# Editing a minibinder against a bacterial cofactor biosynthesis protein

The target is a bacterial dinitrogenase iron-molybdenum cofactor biosynthesis domain-containing protein: MKIAVTSTGKDLDSPMDPRFGRAAYILIVDTETLAFDVLDNAENVNAFKGAGIQAASMISDRHADVLLTGFCGPNAFKTLEAAQVKVAGDVSGTVREAVAAFNDGNVNWVSEPNAEGHW

The starting design is a 64-residue minibinder: HPPPSPEEIRIRIKIFGLLMKILERVENKLKGEDKEFAERVIKRAEELFMEVLEDVLKGNVDSN

The two are predicted to dock like this:
Amino acid sequence: MKIAVTSTGKDLDSPMDPRFGRAAYILIVDTETLAFDVLDNAENVNAFKGAGIQAASMISDRHADVLLTGFCGPNAFKTLEAAQVKVAGDVSGTVREAVAAFNDGNVNWVSEPNAEGHW
Amino acid sequence: HPPPSPEEIRIRIKIFGLLMKILERVENKLKGEDKEFAERVIKRAEELFMEVLEDVLKGNVDSN
């Protein structure tokens, strides 16, 4: 299965980036093999608006079924929901550690983020 | 009119993402009033897109 993880760097031992939409990189990771692709999200870091929507578009285009991140804002979440991408929030550590937590079922699924953009 | 399929929704999200990227690139190269105009266009485009997504999500959940 392919999952997306927001990252500060380009490899699995990079710390996660807690911000969805404005993270430096998004890693698309195969949960069984740990093979991964790197999506460069640099143009969205300082975007005026719509960074979450643009990042969600990139994830949807790569057919990832799940996003692991620290925080996901309401517009980004609605876009991901429409694209049928499940969101696990409040995930931390390295990308490798986040994938391991997902494989162990130890993630907090986000079902209804509201005015709280810190999930 | 039938509701859009999941694949049609993904394509629409992709199109919008590309449009926003183009608008942001143009906005970054503009100055003064032209930049402010581009920012207003970007803001309205995001609002419209979110309204479209809300309608799709309501149609998929609340449709009888």

The binder's two helices cover a site where target Phe48, Ile53 and Ala82 offer nonpolar surface among charged Glu43, Lys49, Asp61 and Lys78. All structures and effects come from comparing computed models, not from measurements. Below, target residues are marked as such; the rest are the binder's.

1. Do leucine in place of Phe16 and aspartate in place of both Glu24 and Glu39 strengthen, weaken or preserve binding? Phe16 touches target Ile53, both glutamates touch target Phe48, and Glu24 hydrogen-bonds to that loop's backbone. They preserve it, by this estimate, and the start remains the running best. Leu16 only grazes target Ile53, while Asp24 trades its backbone bonds for one to target Gln54, perhaps compensating.

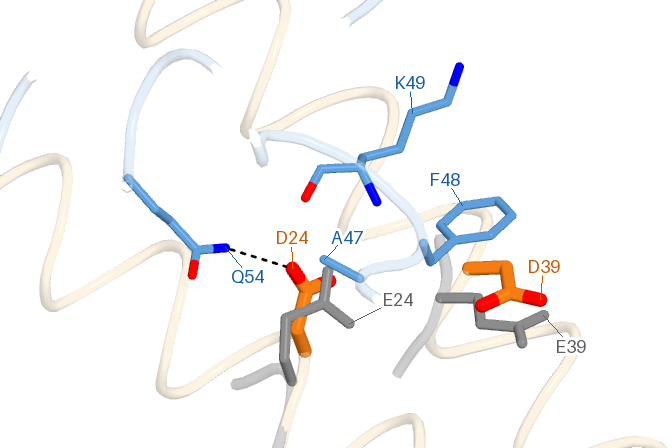
Aspartates in place of Glu24 and Glu39 near target Phe48 and Gln54, with old side chains gray, new ones orange and target residues blue. Throughout, dashed lines are the polar contacts of just the one model drawn; some don't hold up in repeat predictions, and the text doesn't count them.

2. Are tyrosine in place of Lys14, threonine in place of Met20 and methionine in place of Glu39 neutral for binding? The originals meet target Asp61, Gln54 and Phe48, respectively. No, they are predicted to be highly detrimental. The variant cannot be placed reliably; losing Lys14's salt bridge may contribute.

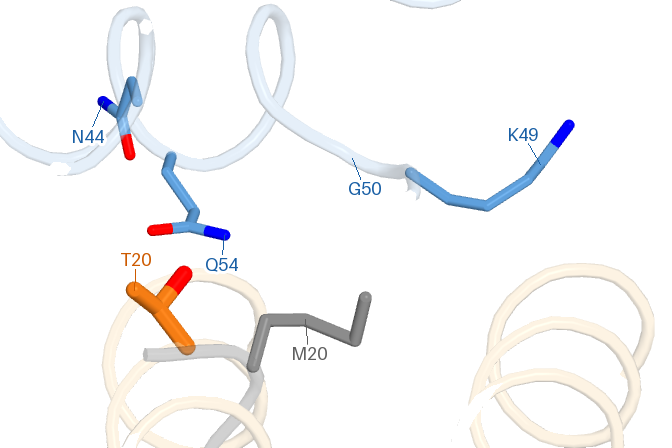
Threonine in place of Met20, overlaid on the earlier pose near target Gly50 and Gln54.

3. Do asparagine in place of Ile13, histidine in place of Arg25 and arginine in place of Glu54 tighten or loosen the complex? Ile13 nestles among target Ser57, Thr79, Ala82 and Ala83; the others form salt bridges with target Glu43 and Lys78. They greatly loosen the modelled complex, leaving its arrangement uncertain. Burying a polar group and reversing a paired charge are plausible costs.

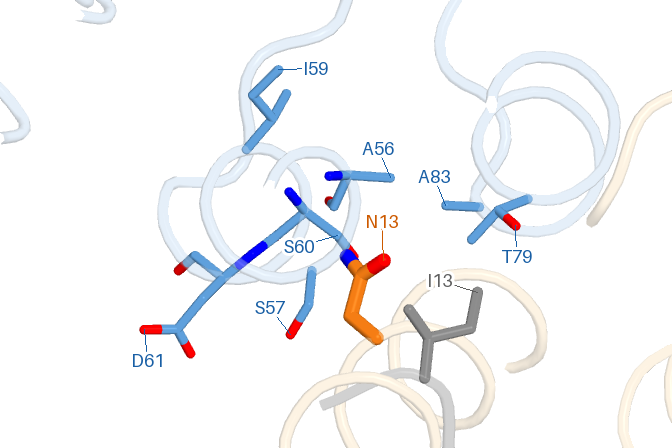
Asparagine in place of Ile13, overlaid on the earlier pose near target Ser57, Thr79 and Ala83.

4. Should a variant with arginine in place of Lys21, lysine in place of Glu24 and glutamate in place of Lys35 bind worse than the running best? Lys21 pairs with target Glu43, Glu24 holds the target's Phe48 loop, and Lys35 has no steady partner. Yes, worse, the model predicts. No dependable pose emerges, though Lys24 might repel target Lys49.

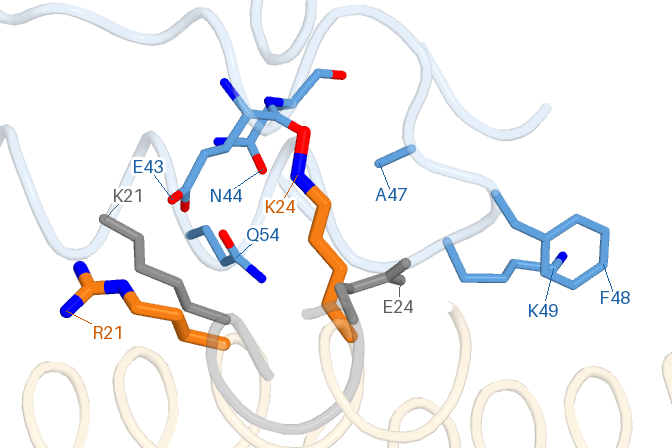
Lysine in place of Glu24 and arginine in place of Lys21, near target Glu43 and Lys49.

5. What happens to binding with leucine in place of Ile13, tryptophan in place of Ile42 and threonine in place of Glu54? Ile13 sits by target Ser57 and Ala83, Ile42 against target Phe48 and Lys49, and Glu54 against target Lys78. It weakens, by this estimate. The geometry is unresolved, but crowding by tryptophan or the missing salt bridge could be responsible.

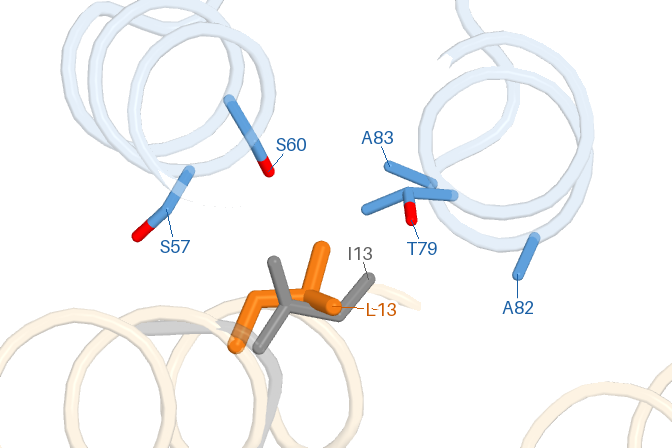
Leucine in place of Ile13, near target Ser57, Thr79 and Ala83.

6. Is it neutral to put alanine in place of Gly17, tyrosine in place of Glu27 and arginine in place of Asn60? Gly17 brushes target Gln54 and Ser57; the others lack steady contacts. No, it is predicted to help, and this becomes the running best. Ala17 rests on target Gln54, Tyr27 meets target Phe48, and Arg60 hydrogen-bonds to the backbone of target Glu81 and Ala82. Each adds contact, so none earns sole credit.

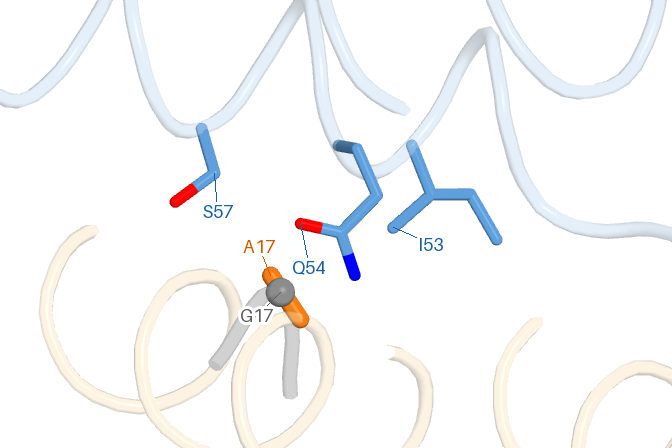
Alanine in place of Gly17, near target Ile53, Gln54 and Ser57.

7. Does the complex tighten or loosen with leucine in place of Met20, glutamine in place of Lys21 and glycine in place of Asp55? Met20 now touches target Lys49, Lys21 scarcely reaches target Glu43, and Asp55 has no steady partner. It tightens in the model, and all three edits carry forward. Leu20 lies against target Ile53 and Gln21 hydrogen-bonds to target Glu43, suggesting better nonpolar and polar matches.

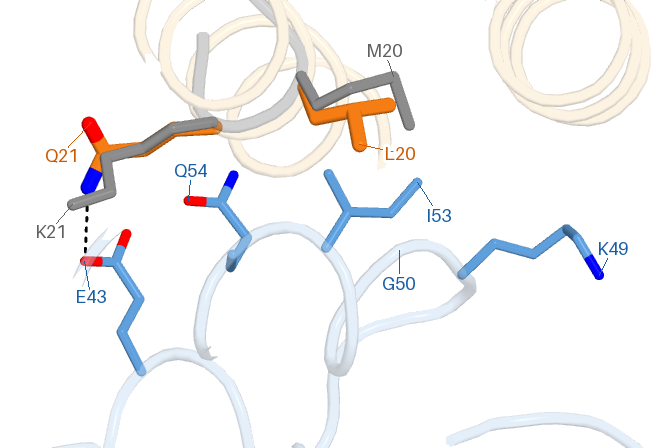
Leucine in place of Met20 and glutamine in place of Lys21, near target Glu43 and Ile53.

8. Should binding suffer with aspartate in place of Glu24, lysine in place of Tyr27 and arginine in place of Leu57? The first two originals touch target Phe48, and Leu57 touches target Glu81 and Ala82. Yes, it is predicted to be worse. Asp24 loses its packing and its bond to target Lys49, while Arg57 leaves target Ala82, probably thinning coverage at both ends of the site.

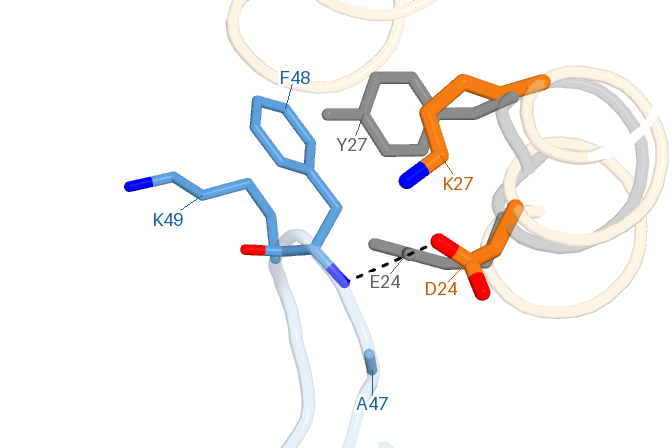
Aspartate in place of Glu24 and lysine in place of Tyr27, near target Phe48 and Lys49.

9. Are asparagine in place of Lys14, methionine in place of Ala17 and aspartate in place of Glu39 neutral? The originals contact target Asp61, Gln54 and Phe48, respectively. No, predicted binding falls sharply, with no trustworthy placement. Methionine may be too large where alanine approaches the target helix so closely, and asparagine cannot keep the salt bridge.

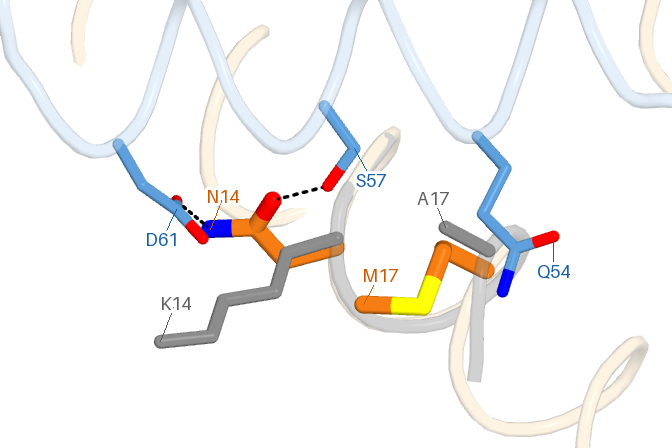
Methionine in place of Ala17 and asparagine in place of Lys14, near target Gln54 and Asp61.

10. Do leucine in place of Lys14, phenylalanine in place of Leu20 and aspartate in place of Glu24 tighten or loosen the complex? The originals engage target Asp61, Ile53 and the Phe48 loop. They loosen the modelled complex. Phe20 reaches target Ile53 and Gln54, but the salt bridge to target Asp61 disappears, as does Glu46's bond to target Gly50. These losses probably outweigh the added packing.

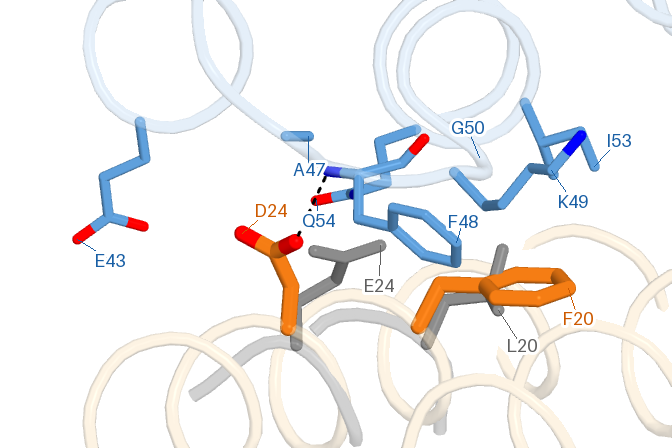
Aspartate in place of Glu24 and phenylalanine in place of Leu20, near target Phe48 and Ile53.

11. Should the variant with lysine in place of Ile13, isoleucine in place of Leu20 and methionine in place of Glu54 bind worse? Ile13 touches target Ser57, Thr79 and Ala83; the others meet target Ile53 and Lys78. Yes, far worse by prediction, and without a settled pose. A charge in Ile13's snug position is a likely cause, though not an isolated one.

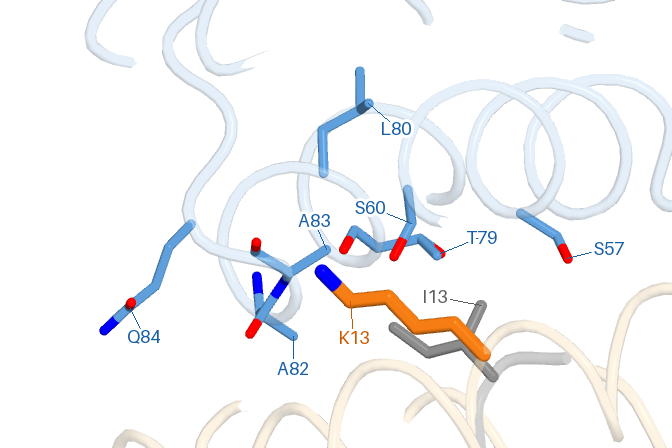
Lysine in place of Ile13, overlaid on the earlier pose near target Ser57, Thr79 and Ala83.

12. Do valine in place of Ile9 and isoleucine in place of Glu24 strengthen, weaken or preserve binding? Ile9 touches target Ala82, and Glu24 bonds to the backbone of target Phe48 and Lys49. They strengthen it, by this estimate, giving a new running best. Val9 keeps its partner and Ile42 regains target Lys49, but Ile24 merely skims the loop. These contacts do not readily explain the gain.

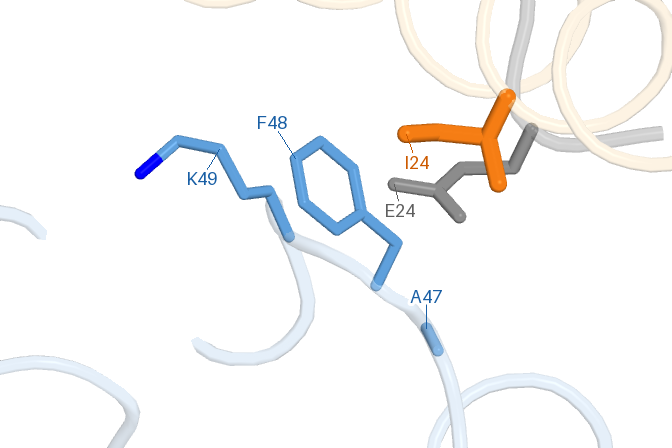
Isoleucine in place of Glu24, near target Ala47, Phe48 and Lys49.

13. Is alanine in place of both Tyr27 and Leu53 a neutral change? Tyr27 covers target Phe48, while Leu53 spans target Lys78, Thr79 and Ala82. No, it is computed to be very detrimental. Ala27 has no steady contact and Ala53 retains only target Lys78, suggesting that methyl groups are too small to cover these surfaces.

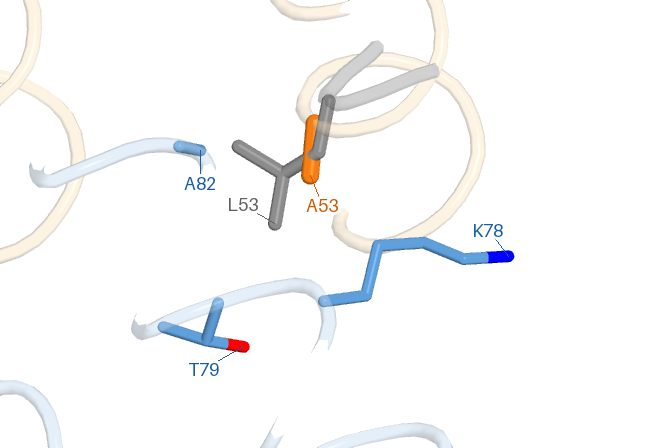
Alanine in place of Leu53, near target Lys78, Thr79 and Ala82.

14. Is the complex tighter or looser with serine in place of His1, aspartate in place of Glu54 and alanine in place of Gly59? Only Glu54 has a steady partner, target Lys78. It is tighter in the model, and these edits are kept. Asp54 retains the salt bridge and also lies against that lysine. The shorter acid may fit better, and Ala59 may steady the second helix.

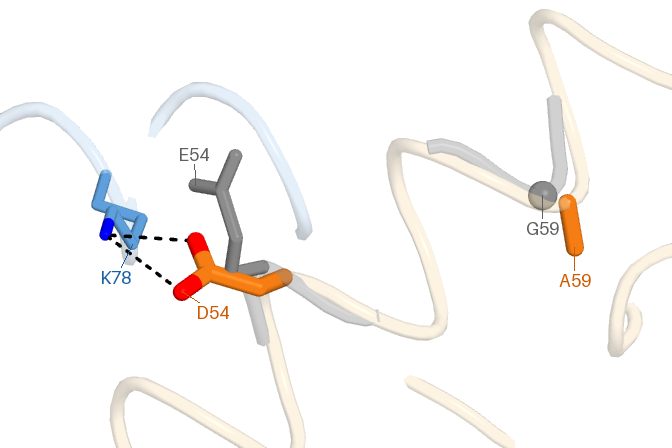
Aspartate in place of Glu54 and alanine in place of Gly59, with target Lys78.

15. Should methionine in place of Leu20 and arginine in place of both Gln21 and Tyr27 make binding worse? Leu20 touches target Gly50 and Ile53; the others meet target Glu43 and Phe48. Yes, the prediction is worse than for the running best. Arg21 gains a salt bridge to target Glu43, but Met20 and Arg27 hardly reach the target. New polar contacts apparently cannot replace that packing.

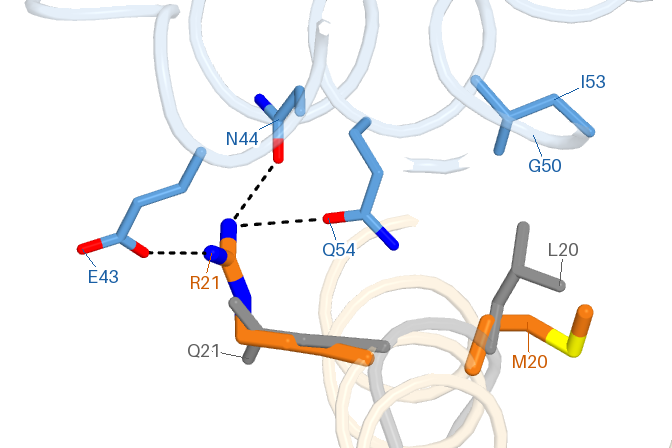
Arginine in place of Gln21 and methionine in place of Leu20, near target Glu43, Ile53 and Gln54.

16. How does binding respond to glycine in place of Phe16, glutamate in place of Lys43 and glutamine in place of Arg60? The originals contact target Ile53, Lys49 and the stretch around Ala82. It is preserved, by this estimate, and the running best stands. Glu43 still touches target Lys49, Gln60 keeps a bond to target Ala82, and Phe49 meets target Ile53, possibly covering for Phe16.

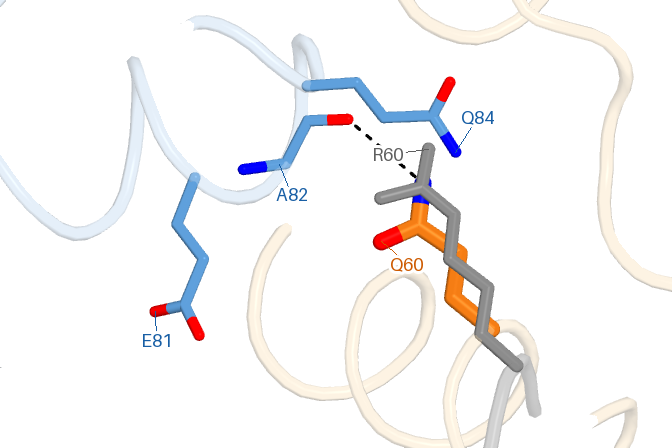
Glutamine in place of Arg60, near target Glu81, Ala82 and Gln84.

17. Are proline in place of Ile42 and leucine in place of Glu46 neutral? Ile42 touches target Phe48 and Lys49; Glu46 pairs with that lysine and bonds to target Gly50's backbone. No, the predicted harm is large, and no reliable pose remains. Proline probably disrupts the second helix, and leucine can make neither polar interaction.

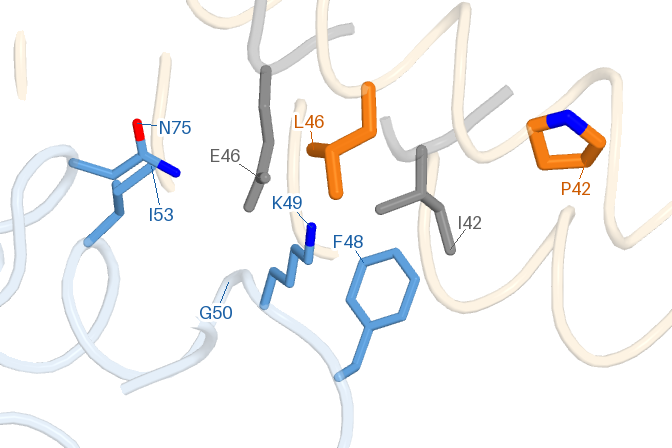
Leucine in place of Glu46 and proline in place of Ile42, near target Phe48, Lys49 and Gly50.

18. Do isoleucine in place of Arg10 and glycine in place of Arg60 tighten or loosen the complex? Arg10 hydrogen-bonds to target Ser60 and His63, and Arg60 to target Glu81 and Ala82. They loosen the modelled complex. Ile10 only rests on target Ser60 and Gly60 has no steady contact, suggesting that hydrogen bonds at the rim matter.

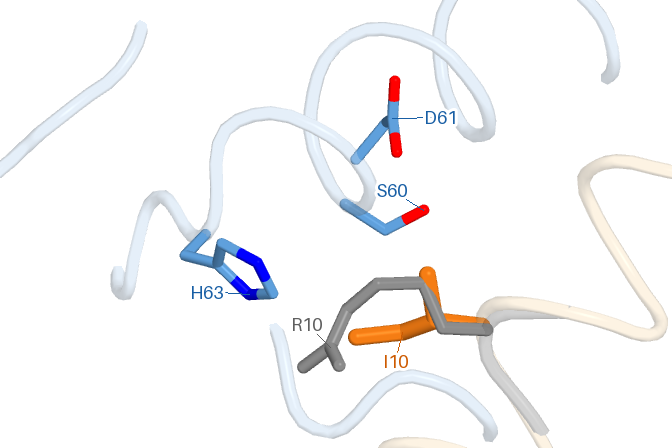
Isoleucine in place of Arg10, near target Ser60, Asp61 and His63.

19. Should the variant with glutamine in place of Ile24 and glutamate in place of Asp54 bind worse? Ile24 now leans on target Lys49, and Asp54 pairs with target Lys78. Yes, it is expected to be worse. Gln24 bonds to target Phe48's backbone, but Glu54 keeps its salt bridge without the packing, and Arg10 loses its hydrogen bonds, perhaps through a small shift of the binder.

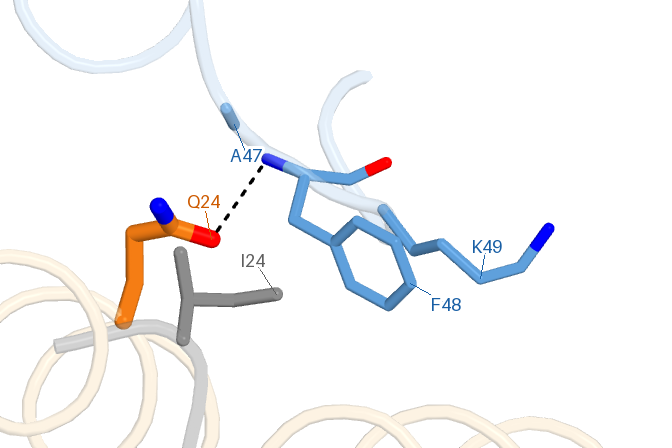
Glutamine in place of Ile24, near target Ala47, Phe48 and Lys49.

The overall best is variant 14, which also carries the edits of variants 6, 7 and 12 and is predicted to bind far better than the start: SPPPSPEEVRIRIKIFALLLQILIRVYNKLKGEDKEFAERVIKRAEELFMEVLDGVLKARVDSN

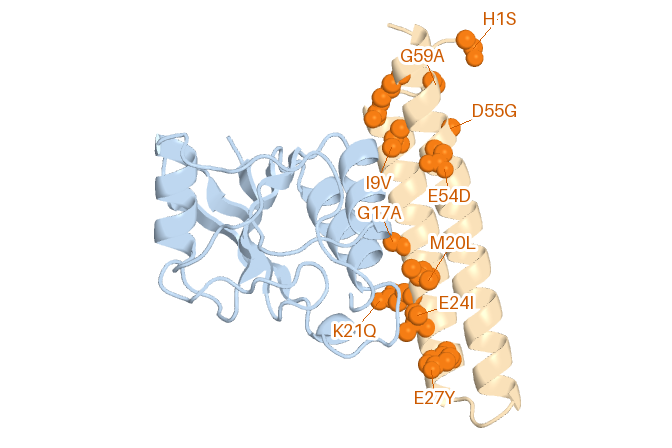
The final complex, with the target pale blue, the binder pale orange and side chains that differ from the start as orange spheres.

The predictions favor a nonpolar center: Ile13 against target Thr79 and Ala83, a small Ala17, Leu20 on target Ile53, and Leu53 and Leu57 beside target Ala82. At the target's Phe48 and Lys49 loop, they favor aromatic Tyr27 with nonpolar Ile24 and Ile42. Phe16 appears more replaceable.

Around this center, they favor matched polar groups: acidic Glu46 and Asp54 for target Lys49 and Lys78, Lys14 by target Asp61, Gln21 and Arg25 by target Glu43, and long hydrogen-bond donors at binder positions 10 and 60.

They disfavor designs with polar residues at binder position 13, bulk at 17, proline at 42, or alanines at 27 and 53. Because the edits come in groups, each single-position preference remains an inference.